Designing a nanobody against a bacterial RidA family protein

The starting design is a nanobody (VHH) that meets its target, a bacterial RidA family protein, with all three CDR loops and part of its framework.

Starting design: DVQLVESGGGLVQAGGSLRLSCAASGFTSGAKMMYWGRQAPGKGREWVSFITLSSGIIAYASSVKGRFTISRDNAKNTLYLQMNNLKPEDTALYYCAKFVASAAAGNFDSWGQGTQVTVSS

Target: MSRQNIGKIRSGSGGQSLPFSPAVRAGDFVYVSGQTAMNDQGEIESGGIEFQSHKVFEIIKNILEIAGCKMEDVIKVNVWLDDTRDFAGFNSVFIKHFPKNPPARSTVQSKLVVDAKIEADVVAYKQLS

Co-folded model of the target and the binder:
């Protein structure tokens, strides 16, 4: 069984390498690290839950593409929301990115370690030939 | 680097309409979203509308839903914002932006200089 780091390790706001990979492949499974709407300068663009959620899923989609996966290959999504009042707005975005055969999902309220409205990660499954 | 150049701003009476354009020069590879933001005097920046480039998902801030329409012309590499039934609260500097996510270039936003929209009562 092969294990492969996916994508380039990103830098934090202080310029030092972050201590985690964008994703890790283990055989048929790809585990994507938690994503916020943060840019490479360590800033999160001002915006509401819909804007940040769309950015998060576009970042996740890009990481999956590097691993040879699509959003349809996602089997689990974990979601942390800073504010429970954002749940409906988040769901409106989620259904647009997963319109068919939705993955398993956990969604909880939690303070995040950065000033963001949402963090999410995914696990994708794609059987290799 | 891609440059984003906004146009179509101006002075308009309340209830009027304007159409903003955003021309993207250079290459657009790696772009995931294009969007309009605005900044009113004495206020922070707020997003107005976006379109995702991979799946064509469109969304609007609640303050502009039903009045503004985002669109793009892929052949001209141009993003538009049709603004109808304008209100004094819509007075702001409107800027166009692009979000890039790529393995080579990283994750970043690029912004235009903006075009002023002023709505008088």
């Amino acid at each position: 069984m092969s294990r492969q780091n996916i994508g380039k390790i990103r830098s934090g706001s202080g310029g030092q390498s972050l201590p985690f990979s964008p994703a890790v492949r283990a055989g048929d499974f790809v585990y994507v690290s938690g994503q916020t709407a943060m840019n490479d300068q360590g800033e999160i663009e001002s915006g509401g839950i819909e804007f940040q959620s769309h950015k998060v899923f576009e970042i996740i989609k890009n990481i999956l593409e590097i691993a040879g996966c699509k959003m349809e290959d996602v089997i689990k999504v974990n979601v942390w929301l800073d504010d429970t009042r954002d749940f409906a707005g988040f769901n409106s975005v989620f259904i647009k990115h997963f319109p068919k055969n939705p993955p398993a999902r956990s969604t909880v309220q939690s303070k995040l370690v950065v000033d963001a409205k949402i963090e999410a990660d995914v696990v994708a499954y794609k059987q290799l030939s | 680097d891609v440059q984003l150049v906004e146009s179509g701003g101006g002075l308009v009476q309340a209830g009027g309409s304007l159409r903003l354009s955003c021309a993207a020069s250079g290459f657009t590879s790696g772009a995931k979203m294009m969007y309009w933001g605005r900044q009113a005097p004495g206020k922070g920046r707020e997003w107005v509308s976006f379109i995702t480039l991979s799946s064509g998902i469109i969304a609007y801030a609640s303050s502009v839903k039903g009045r503004f329409t985002i669109s793009r012309d892929n052949a001209k590499n141009t993003l538009y914002l049709q603004m109808n039934n304008l209100k004094p609260e819509d007075t702001a500097l409107y800027y166009c932006a692009k979000f890039v996510a790529s393995a080579a270039a990283g994750n970043f936003d690029s912004w235009g200089q903006g075009t002023q929209v002023t709505v008088s009562s």

Residues are numbered sequentially along each chain, not by an antibody scheme. Binder M33, Y35, W47 and F50 gather around F51 on a target helix. In CDR3, F99 rests against target K55 and I59, D109 forms a salt bridge with that same lysine, and the backbone of N107 hydrogen bonds to D40 in a target loop.

All structures and binding effects here are computed predictions, and experiments might show otherwise. Each variant is made from, and compared with, the best design so far, called the working design.

1. What does the swap D109Y in CDR3 do? Result: It is predicted to impair binding greatly, and is dropped. D109 sits near the like charge of target E45, but also pairs with target K55. With tyrosine, the nanobody cannot be placed reliably, so its new contacts are unknown. The lost charge and the added bulk are both plausible causes.

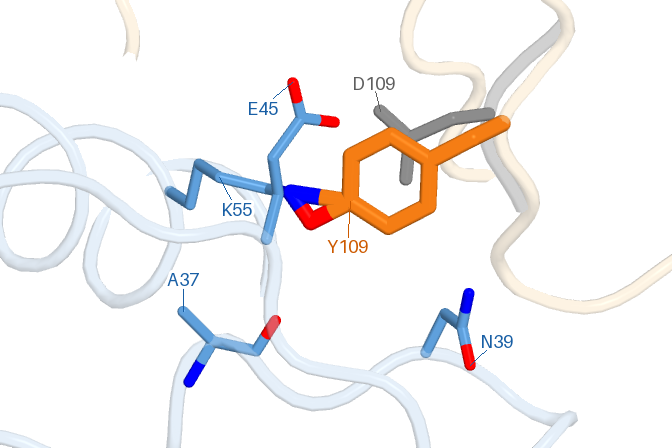
D109Y is shown with the old side chain in gray, the new one in orange, and target A37, N39, E45 and K55 in blue. Dashes in these pictures mark polar contacts in a single prediction; the discussion ignores those that don't recur across predictions.

2. How do T52L and S55D fare together in CDR2? Result: The pair is predicted to improve binding, and both swaps enter the working design. T52 only grazes target H54 and E58, whereas the larger leucine nestles against them. Binder position 55 goes from brushing target E58 to having no stable contact, and binder R45 loses a backbone hydrogen bond to target S46. Closer packing may explain the gain, but neither swap is tested alone.

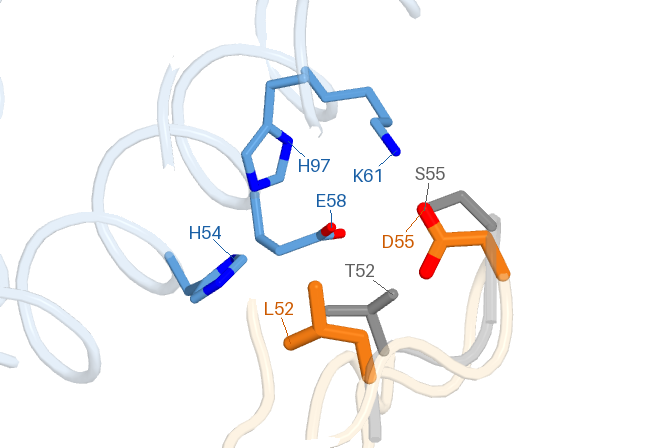
T52L and S55D are shown with target H54, E58, K61 and H97.

3. What follows from S102G in CDR3? Result: Predicted binding is about the same, so serine stays. Both serine and glycine make only glancing contact with target N62, suggesting that this side chain contributes little. Neighboring binder A103 loses its contact with target I66 at no clear cost.

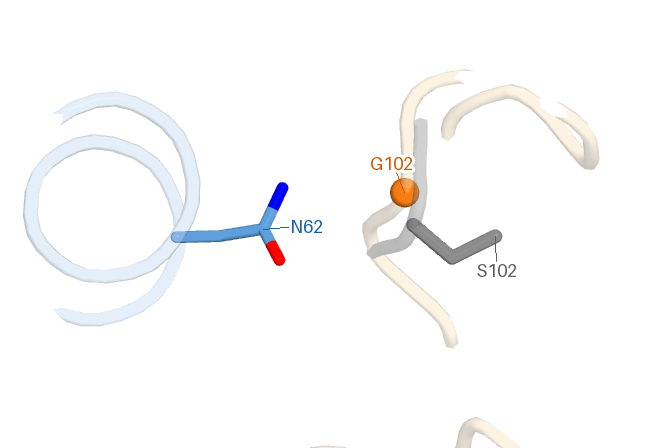
S102G is shown with target N62.

4. What does D109Y do now that CDR2 has changed? Result: Again it is predicted to impair binding severely, and aspartate stays. Here D109 hydrogen bonds to target N39, lies against target E45 and keeps its salt bridge to target K55. The tyrosine variant once more yields no dependable placement, which points to a problem that the CDR2 swaps cannot offset.

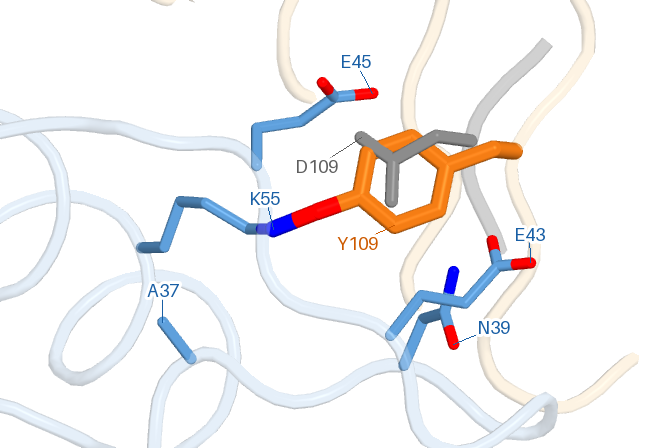
D109Y appears with target A37, N39, E43, E45 and K55.

5. How does the design respond to F99D in CDR3? Result: This swap is predicted to impair binding greatly and is discarded. The phenylalanine ring covers target K55 and I59, while the variant has no trustworthy bound structure. Although aspartate could in principle pair with lysine, it probably sacrifices nonpolar packing and puts a charge beside an isoleucine.

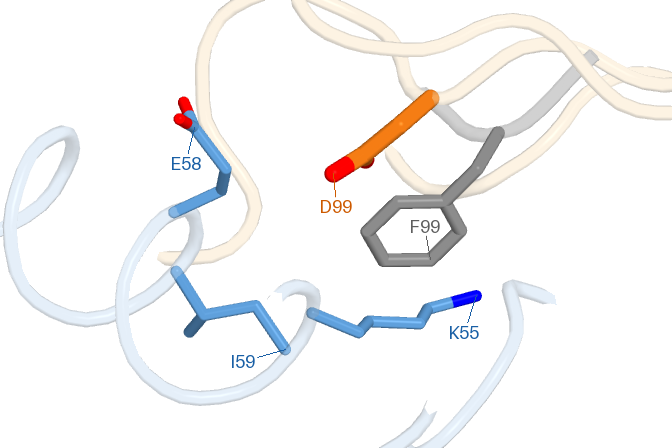
F99D appears with target K55, E58 and I59.

6. What happens with F50L in CDR2? Result: Leucine is predicted to improve binding and joins the working design. It touches target F51 and H54, just as phenylalanine does. Elsewhere, binder R45 regains its backbone hydrogen bond to target S46, binder D55 gains a salt bridge with target K61, and binder K32 loses contact with target E58. The smaller side chain may let the surfaces settle together more comfortably.

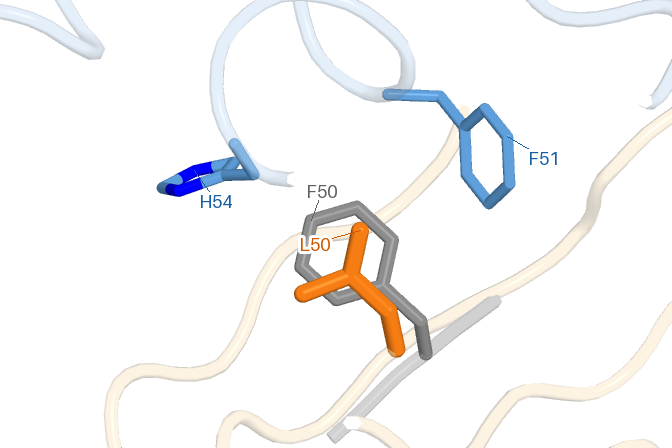
F50L is drawn with target F51 and H54.

7. What is the effect of A101I in CDR3? Result: Binding is predicted to improve, and the swap is carried forward. Alanine rests against target N62 alone, while isoleucine also reaches target I59, plausibly extending the nonpolar patch made by binder F99. Binder K32 returns to target E58, and binder D55 no longer sits near that like charge. Binder L52 loses its contact with target H54, and binder W111 its hydrogen bond to target E45.

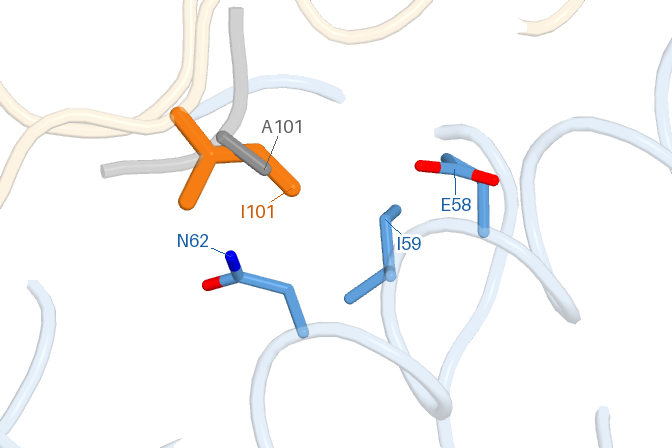
A101I is drawn with target E58, I59 and N62.

8. How does A104D in CDR3 fare? Result: It is predicted to leave binding essentially unchanged and is not kept. Alanine just skims target K8, and aspartate finds no lasting partner, although binder W111 recovers its hydrogen bond to target E45. Placing an acid near a lysine does not guarantee a salt bridge.

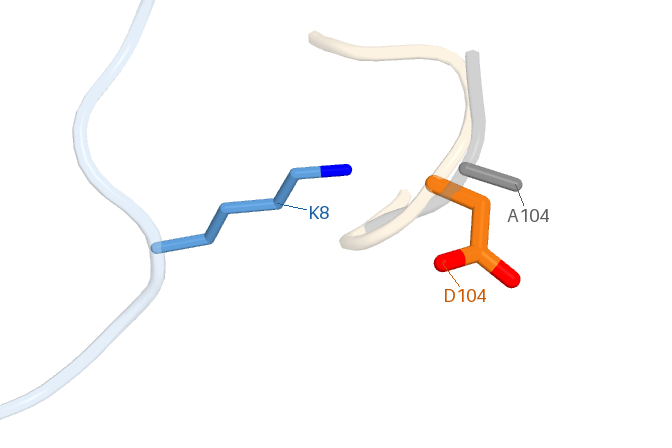
A104D is shown with target K8.

9. What comes of N107L in CDR3? Result: Binding is predicted to hold steady, and asparagine remains. The backbone hydrogen bonds to target D40 survive the change of side chain. Leucine adds packing against target R10 and I59, and the contacts do not explain why this brings no benefit.

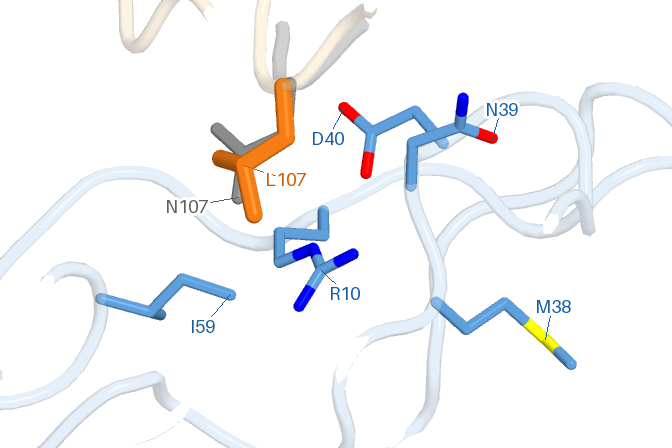
N107L appears with target R10, M38, N39, D40 and I59.

10. What does D109T do in CDR3? Result: Threonine is predicted to impair binding and is set aside. It touches and hydrogen bonds to target E45, but gives up aspartate's hydrogen bond to target N39 and salt bridge to target K55. Binder Y95 loses its own hydrogen bond to that glutamate, while binder A59 gains contact with target H54. The new contacts seem a poor trade for the charge pair.

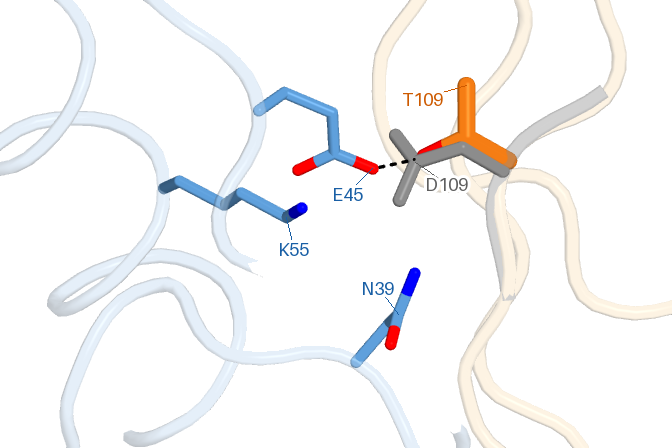
D109T is drawn with target N39, E45 and K55.

11. How does I57H in CDR2 affect the design? Result: The swap is predicted to impair binding, so isoleucine stays. Both side chains lie against target K96. With histidine, binder D55 shifts its salt bridge from target K61 to K96, and binder M33 and L52 gain contact with target H54. However, binder S54 loses its hydrogen bond to target E58, and binder I58 its backbone hydrogen bond to target K96. These losses may outweigh the gains.

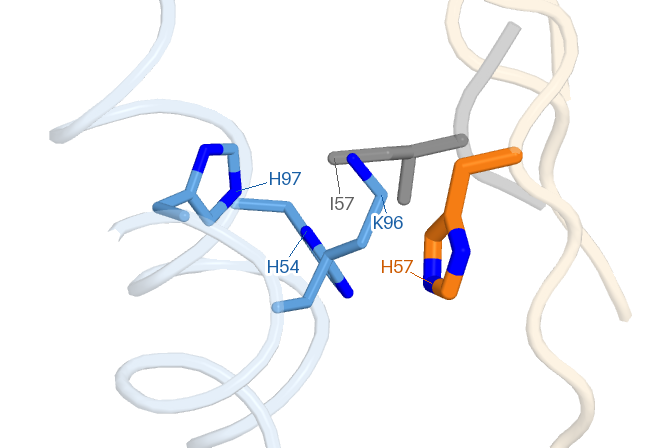
I57H is shown with target H54, K96 and H97.

12. What about I57R at the same position? Result: Arginine is also predicted to impair binding and is not adopted. It keeps the packing against target K96 and adds a hydrogen bond to that residue's backbone, while binder K65 gains a salt bridge with target E50. Yet binder K32 leaves target E58, and binder I58 again loses its backbone hydrogen bond to target K96. That shared loss suggests isoleucine helps position the neighboring backbone.

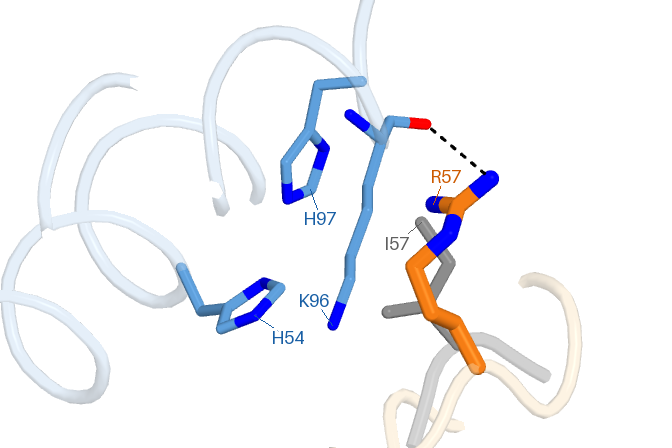
I57R is shown with target H54, K96 and H97.

13. What follows from S54E in CDR2? Result: Little change in binding is predicted, and serine is retained. Its hydrogen bonds to target E58 and K61 give way to a salt bridge with K61. The glutamate also lies near target E65, and binder D55 comes close to target E58, so repulsion may cancel the new attraction.

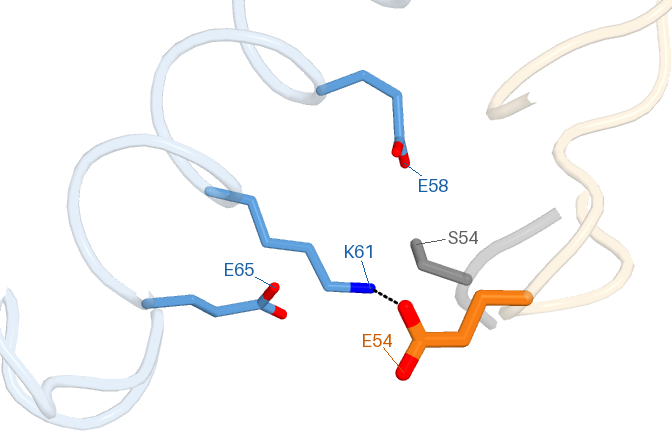
S54E appears with target E58, K61 and E65.

14. What happens with F108Y in CDR3? Result: The variant is predicted to bind about as well as the working design, which stays as it is. Either ring only brushes target N39, and the added hydroxyl appears to find no partner on the target.

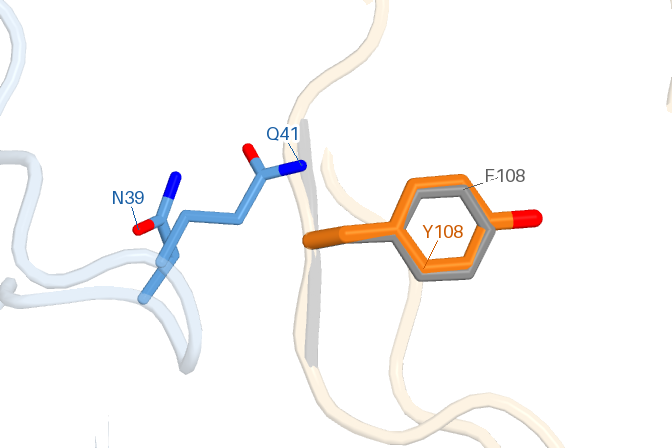
F108Y is drawn with target N39 and Q41.

15. How do Y35F in CDR1 and F99L in CDR3 fare together? Result: They are predicted to impair binding, and neither is kept. Without its hydroxyl, binder residue 35 still meets target F51 but no longer E45. Leucine at binder position 99 still meets target K55 but no longer I59. Each swap trims the packing, so either or both could be responsible.

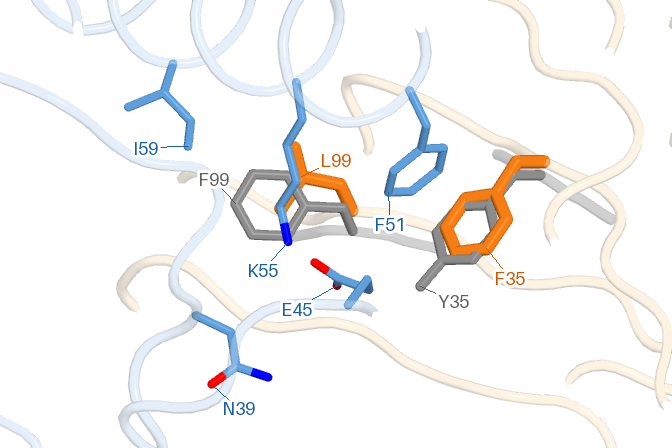
Y35F and F99L appear with target N39, E45, F51, K55 and I59.

16. What is the effect of D109S in CDR3? Result: Serine is predicted to impair binding, so D109 remains. It hydrogen bonds to target E45 and K55, replacing aspartate's hydrogen bond to target N39 and salt bridge to K55. Binder Y35 gains a hydrogen bond to target E45 as binder Y95 loses one, and binder I57 and I101 gain contact with target H97 and E58, respectively. Even so, a neutral hydroxyl seems unable to stand in for the carboxylate.

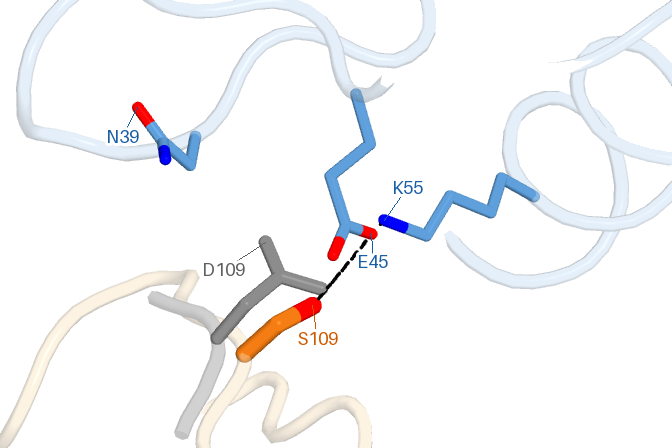
D109S is shown with target N39, E45 and K55.

The best design overall is variant 7, which carries F50L, T52L, S55D and A101I. Together these swaps are predicted to improve binding greatly over the start, and the interface is modelled with confidence.

Final design: DVQLVESGGGLVQAGGSLRLSCAASGFTSGAKMMYWGRQAPGKGREWVSLILLSDGIIAYASSVKGRFTISRDNAKNTLYLQMNNLKPEDTALYYCAKFVISAAAGNFDSWGQGTQVTVSS

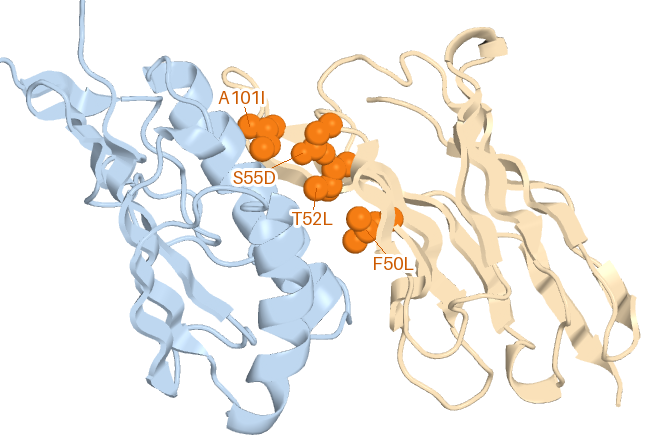
The whole final complex has the target in pale blue, the binder in pale orange, and the side chains that differ from the start as orange spheres.

Against this target, the predictions favor nonpolar cover along the helix bearing F51, H54, K55 and I59. On the binder, that means M33, Y35, W47 and leucine rather than phenylalanine at 50 around target F51, with F99 and I101 over target I59. They also favor aspartate at binder 109 for target N39 and K55, isoleucine at binder 57 beside target K96, and binder L52 and D55 taken as a pair. Binder S54 and the backbone at binder 58 and 107 supply further hydrogen bonds.

The predictions disfavor tyrosine, threonine or serine at binder 109, aspartate at 99, histidine or arginine at 57, and trimming 35 and 99 together. The swaps tried at binder 54, 102, 104, 107 and 108 bring no clear predicted gain, even where they add a contact.